Side-chain changes in a minibinder against a Burkholderiales Sel1 repeat-containing protein

Target sequence: MTYRQAAEAAHLLCCSEDIEIAQLGMSIATDLAEQGCYLAKLTLVYVYSRGGPTSVDKKLAMKWAQSAKEMHGCLSDAADLYDAGLRCMWDEFFQSTRDEALELWLQAAALGNGEALYAYCDATRHADRPVDWSAKLERAAELGSMQAMVELSEQPHVRGTSKELLWLRAAVALGSLRAKELLQGLLH

Starting binder, 63 residues: RSFASQEIFLELAPKLKEYKKSNSDKSTEDIFELAALLKSIMNSDDEEEKEELAEEFEKIIKK

Predicted complex (target, then binder):
Amino acid sequence: MTYRQAAEAAHLLCCSEDIEIAQLGMSIATDLAEQGCYLAKLTLVYVYSRGGPTSVDKKLAMKWAQSAKEMHGCLSDAADLYDAGLRCMWDEFFQSTRDEALELWLQAAALGNGEALYAYCDATRHADRPVDWSAKLERAAELGSMQAMVELSEQPHVRGTSKELLWLRAAVALGSLRAKELLQGLLH
Amino acid sequence: RSFASQEIFLELAPKLKEYKKSNSDKSTEDIFELAALLKSIMNSDDEEEKEELAEEFEKIIKK
Repeated sequence: MTYRQAAEAAHLLCCSEDIEIAQLGMSIATDLAEQGCYLAKLTLVYVYSRGGPTSVDKKLAMKWAQSAKEMHGCLSDAADLYDAGLRCMWDEFFQSTRDEALELWLQAAALGNGEALYAYCDATRHADRPVDWSAKLERAAELGSMQAMVELSEQPHVRGTSKELLWLRAAVALGSLRAKELLQGLLH
Repeated sequence: RSFASQEIFLELAPKLKEYKKSNSDKSTEDIFELAALLKSIMNSDDEEEKEELAEEFEKIIKK
């Protein structure tokens, strides 16, 4: 049994239009968060910030974000580290810095999370030469980043070569709808 | 998204609700396992696998 999958289910339940099912989702997410499940704490930030199973309560959203942030120094799961970086970068309730997000993404990338590597490289790309960016995209794609695979397929030195189709097919195999659209356009 | 996966999810979620109500004094471990099974069903592309996971869900609900 994995707490992360249970937390993902709880989040989906919280999004139900049936209030009783949404309240079930919130109950499960609360139980998981109290047992230290990082992803469940993120669900509670979401629920209290937007409402649904409960009324909007931004003070509680802030408290759960702080509880989640207290875990950032001890996360060991690459998916949790990646999610933590996203929250530091974009979620106002975390009151975090860009540097904190980048550090969490580097940790997730060191554990093999390709989307974290892509996010880190994208956030720091302003100084890159085109060939250096292509190398970073290739590394992130090798770690399974669908975004890196699609962007790599669009690079000038890849477009029109057999590698363009290789990367797009890899992204489709991982479920990229964008890659599927691009492939359909190329194969006409 | 597969409509079949969403339909199974919507069928099983009320059963989880009733199980939680009926077992409010018990360990939360079964609740978490049932929730994880729901997510596994949503993630599966294989109808035989979905059926097996749904059967496992029903086993836990019964005992």

The site is a mostly helical surface at the N-terminal end of this Sel1 repeat-containing sequence. Target residues A6, A9, L12, L13, I21, L24, I28 and L32 form a hydrophobic patch, bordered by the polar Q5, E8, D18, E20, D31 and Q35. The binder lays its first two helices across it.

Every structure and effect on binding below is a computed estimate, and none has been measured. Each design is made from and compared with the best so far, which I call the baseline. Changes always refer to the binder.

From what the model says, S27G+S40Q likely diminishes binding greatly. Binder position 27 is in a loop and has no consistent target contact either way. Binder S40, in helix 2, hydrogen bonds to target Q5, which the longer glutamine only grazes. Losing that bond may matter, though glycine could also loosen the loop. The starting design remains the baseline.

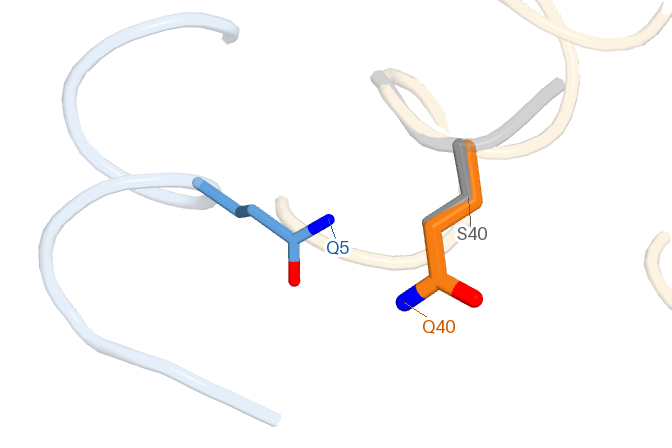
S40Q beside target Q5, with the old side chain in gray, the new one in orange and the target in blue. Here and below, any dashes link polar atoms that lie close in one sampled model; the text counts only contacts that most of the models share.

K20S+F32I is predicted to make the binder much worse, and is dropped. In the baseline, K20 on helix 1 lies against target L24 and I28, hydrogen bonds to target S27 and forms a salt bridge with target D31. F32 on helix 2 nestles among target M1, Y3, I28, D31, L32 and Q35. The variant cannot be placed reliably, plausibly because the smaller side chains cannot span those surfaces.

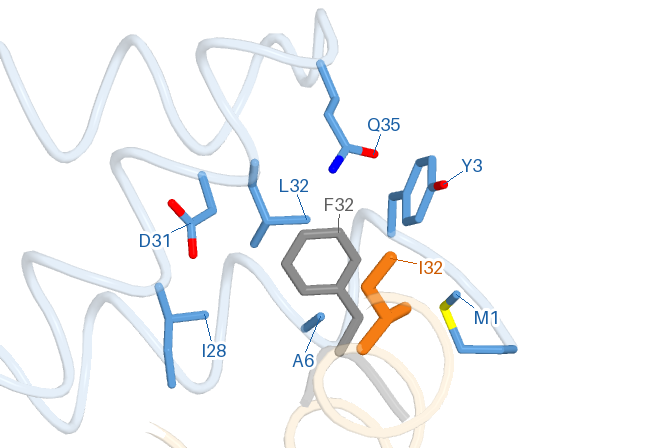
F32I laid onto the baseline pose, among target residues including Y3, I28, L32 and Q35.

The binder with L16V+K17A is expected to bind far less avidly than the baseline, which stands. On helix 1, valine keeps the contact with target L24 but not I28, while alanine gives up the salt bridge to target E20. Binder K21 picks up E20, but the links from binder K20 to target D31 and binder T28 to target Q35 disappear, suggesting that the disturbance spreads.

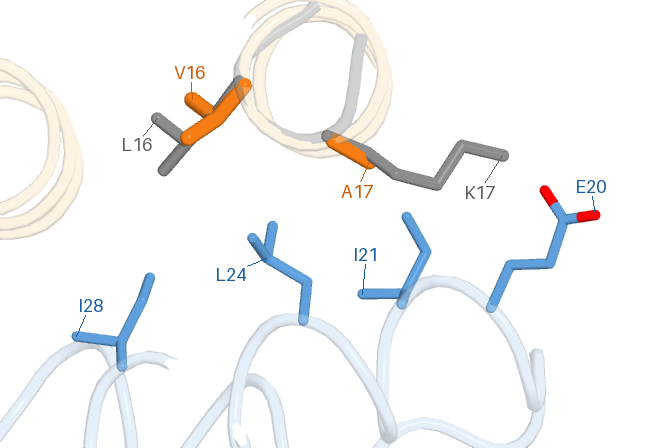
L16V+K17A with target E20, I21, L24 and I28.

The A13K+A36D variant is modelled as a far worse binder and is discarded. A13 on helix 1 sits against target I21, and A36 on helix 2 against target Q5 and A6. No trustworthy pose emerges for the variant. Lysine may crowd a hydrophobic spot, and aspartate is a poor helix former, but their effects cannot be separated.

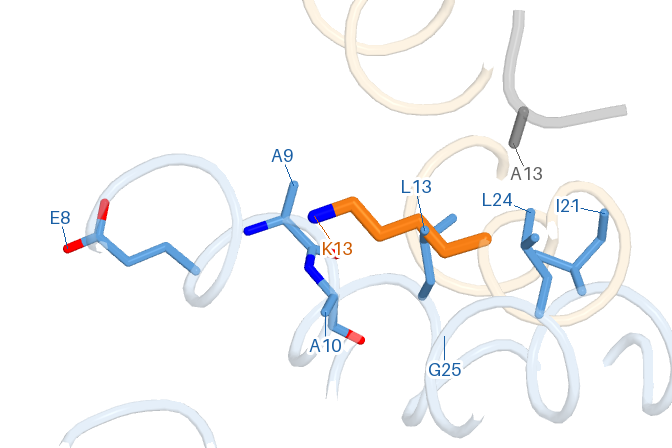
A13K laid onto the baseline pose, near target residues including A9, L13, I21 and L24.

With F9V+L38Y, the binder is predicted to hold the target far less firmly, so neither change stays. F9 on helix 1 covers target L12 and L13, while L38 on helix 2 only brushes target A9. The new arrangement is uncertain, but valine could leave those leucines exposed, and tyrosine may be awkward to accommodate.

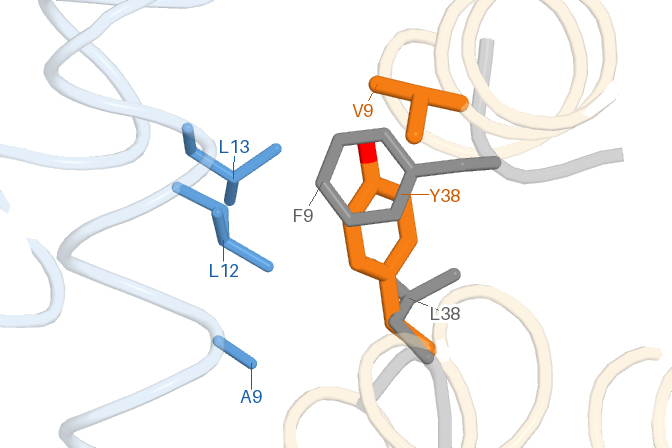
F9V+L38Y with target A9, L12 and L13.

Under P14E+F32G, the computed interaction is strongly disfavoured, and the baseline is unchanged. P14 on helix 1 rests on target I21, and a glutamate there would be near the target's acidic D18 and E20. Glycine removes the binder's F32 ring entirely and tends to destabilize helices. Either could be responsible, as the model finds no convincing placement.

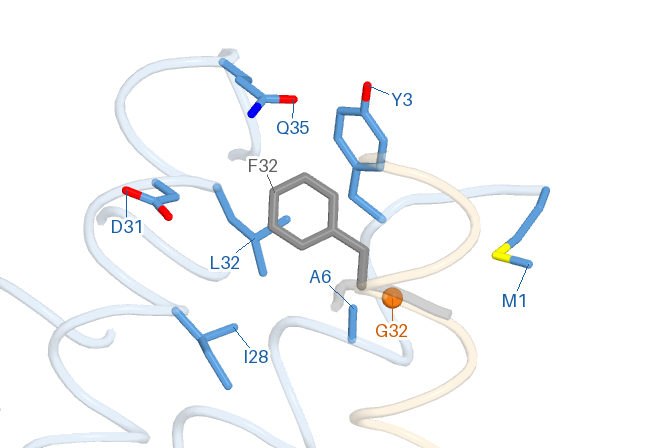
F32G among target residues including M1, Y3, I28 and L32.

The model suggests that P14Y+K39F enhances binding. On helix 1, tyrosine keeps the contact with target I21, and also leans on and hydrogen bonds to target D18. Replacing proline may steady the helix too. On helix 2, phenylalanine retains lysine's contacts with target Q5, E8 and A9 and adds L12, a natural partner for a hydrophobic ring. Either or both may contribute, and the pair becomes the new baseline.

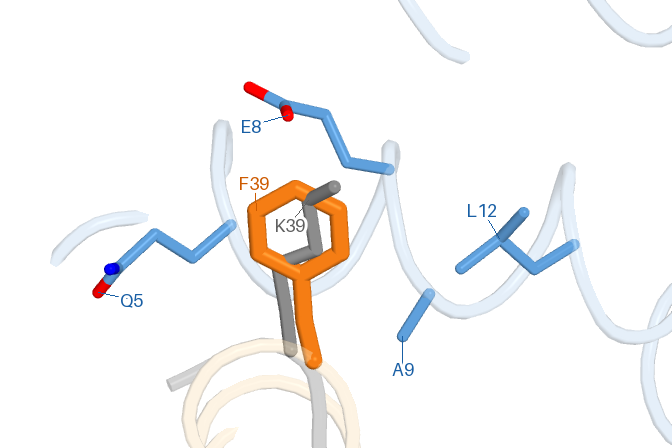
K39F with target Q5, E8, A9 and L12.

E29K+F32Y makes predicted binding worse and is not kept. In the current baseline, E29 on helix 2 touches target M1 and hydrogen bonds to target Y3. Lysine loses that bond and hardly reaches M1. Binder Y32 gains target A6 and a hydrogen bond to Q35, but gives up M1 and D31. A looser hold on the target's N-terminus is one possible explanation.

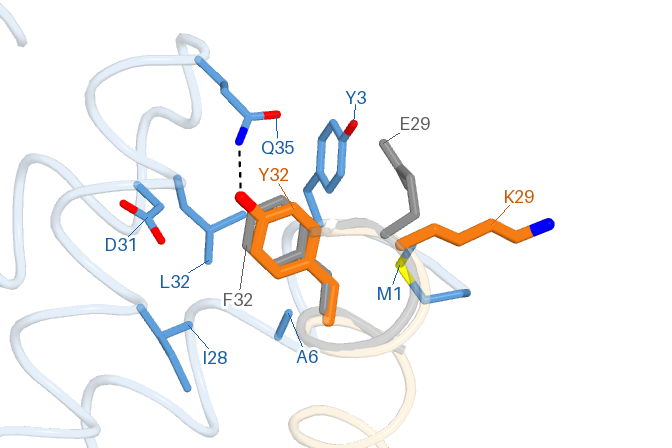
E29K+F32Y with target residues including M1, Y3, A6 and Q35.

The binder with L10I+A36Q is expected to bind about as avidly as the baseline, which is retained. On helix 1, isoleucine firms up a marginal contact with target I21. On helix 2, glutamine touches target A6 as well as Q5. These small additions bring no clear benefit, though position 36 evidently has room for a larger neutral residue.

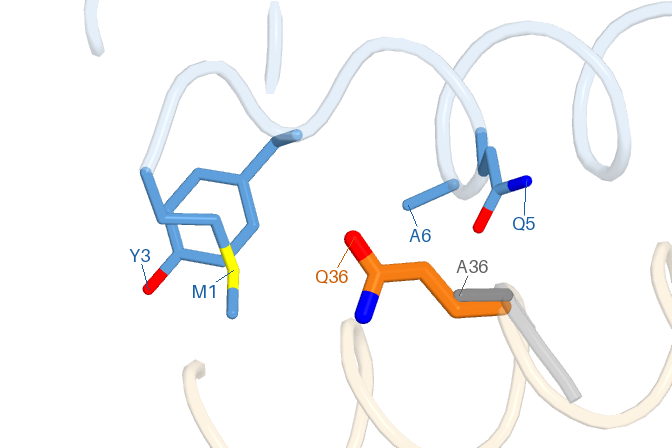
A36Q with target M1, Y3, Q5 and A6.

The A13E+Y14F variant is computed to be a far worse binder and is set aside. It has no dependable pose, so the reasons are guesses. Phenylalanine lacks the hydroxyl for bonding to target D18, and glutamate brings charge against target I21. Together with the earlier lysine design, this hints that binder position 13 dislikes long, charged side chains.

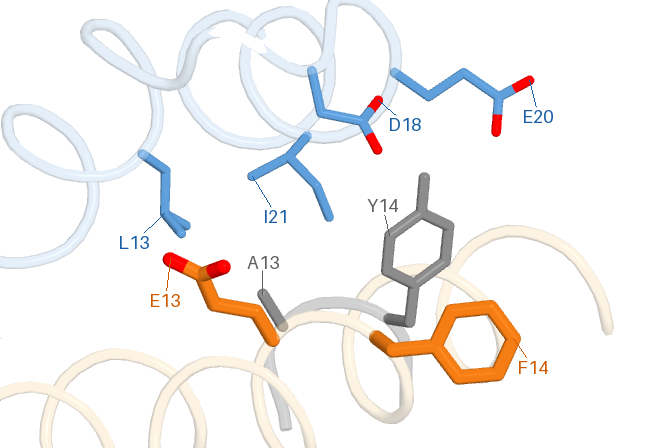
A13E+Y14F with target L13, D18, E20 and I21.

With E29W+F32E, the modelled binder holds the target much less firmly, and the baseline stays. Tryptophan loses the bond to target Y3 and finds no lasting partner. Binder E32 touches target Y3, A6 and L32 but loses M1, I28, D31 and Q35. A carboxylate probably suits this largely hydrophobic hollow poorly, especially near target D31.

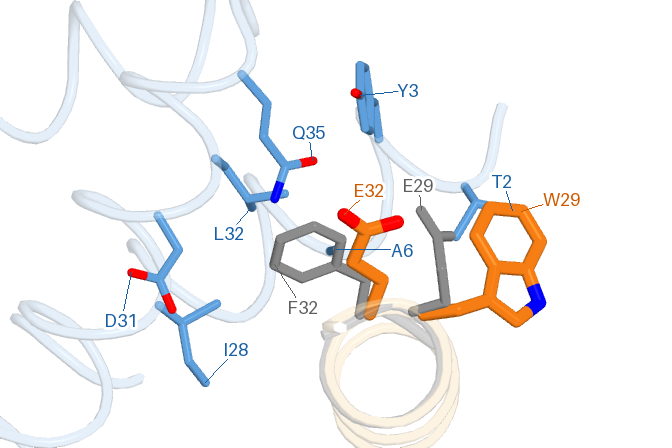
E29W+F32E with target residues including Y3, A6, D31 and L32.

Under A13G+F32Y, the predicted interaction is essentially unaffected, and the changes are not adopted. Glycine only skims target I21 and L24. Tyrosine again hydrogen bonds to target Q35, this time keeping M1, while contacts elsewhere are both gained and lost. Tyrosine thus looks tolerable at binder position 32, which points toward E29K as the earlier liability without proving it.

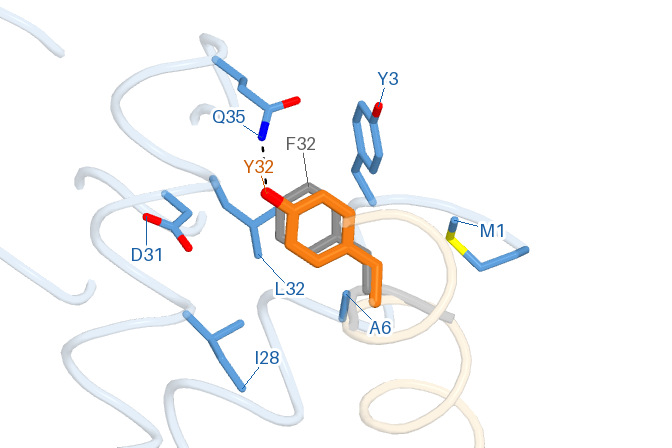
F32Y with target residues including M1, Y3, I28 and Q35.

According to the model, L16A+I31V likely diminishes binding sharply, so it is dropped. Alanine on helix 1 loses target I28 and scarcely reaches L24, while valine on helix 2 still touches target I28. Thinner hydrophobic packing around target L24 is the likeliest cause, although shortening binder I31 may add to it.

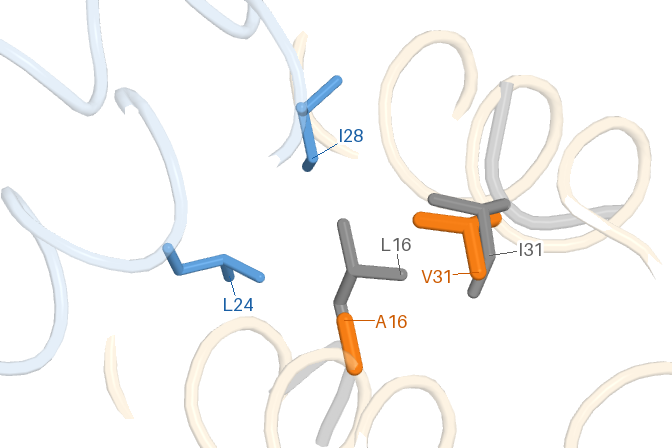
L16A+I31V with target L24 and I28.

L16I+T28M is predicted to make the design bind better, and becomes the baseline. Isoleucine keeps target L24 but loses I28, as valine does, so that particular contact appears dispensable. On helix 2, methionine trades a faint touch on target Q35 for packing against target D31. Binder A36 gains target A6, while binder K17 and K20 lose target L24 and I28, respectively. Methionine's reach may help, but these mixed shifts do not clearly explain the gain.

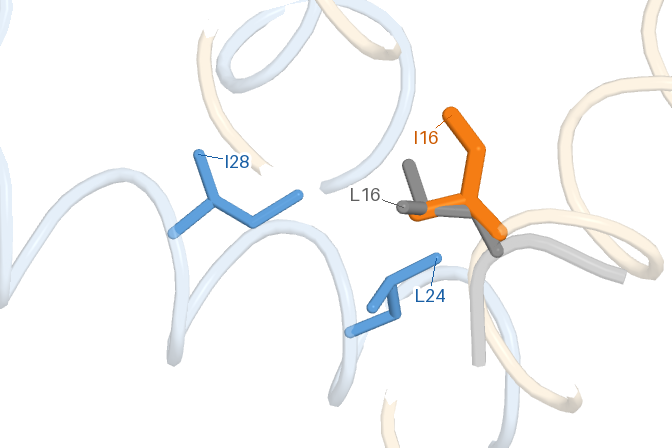
L16I with target L24 and I28.

The binder with Y14F+A35T is expected to bind less avidly than the baseline and is not carried forward. Phenylalanine loses the bond to target D18 and most of its contact with I21. On helix 2, threonine reaches target A9 and I28 in addition to A6, yet binder S40 loses its bond to target Q5. The extra packing apparently fails to repay the lost hydrogen bonds.

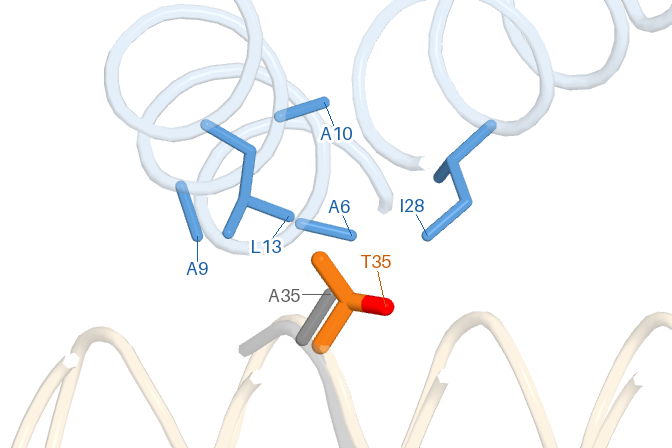
A35T with target A6, A9, A10, L13 and I28.

The best design overall is P14Y+L16I+T28M+K39F, predicted to bind far better than the start, with a confidently modelled interface.

Final sequence: RSFASQEIFLELAYKIKEYKKSNSDKSMEDIFELAALLFSIMNSDDEEEKEELAEEFEKIIKK

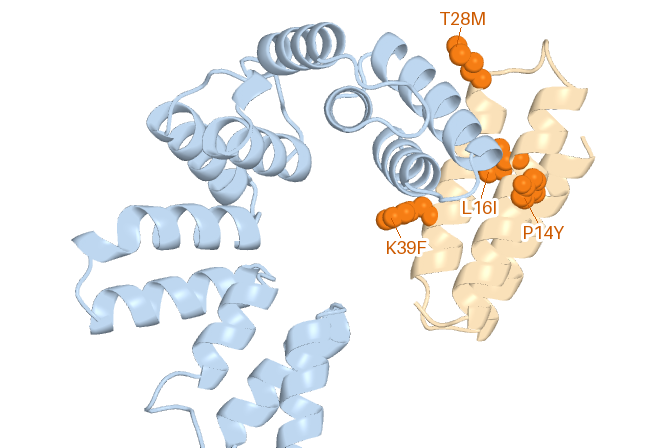
The whole final complex, with the target in pale blue, the binder in pale orange and the P14Y+L16I+T28M+K39F side chains as orange spheres.

Because the changes come in pairs, advice on any single position is an inference. The predictions favor broad hydrophobic coverage: an aromatic ring at binder position 32 among target Y3, I28 and L32, phenylalanines at 9 and 39 around target L12, and leucine or isoleucine at 16 against target L24. The best design also sets binder I31 on target I28 and M28 on target D31. Around that patch, they favor polar partners, pairing binder Y14 with target D18, K17 with target E20, E29 with target Y3, and S40 with target Q5.

Binder positions 13 and, less certainly, 35 seem best kept small, while 36 accepts alanine or glutamine. The predictions argue against charge at 13 or 32, shrinking the hydrophobic side chains at 9, 16 or 32, and removing the hydroxyl of Y14.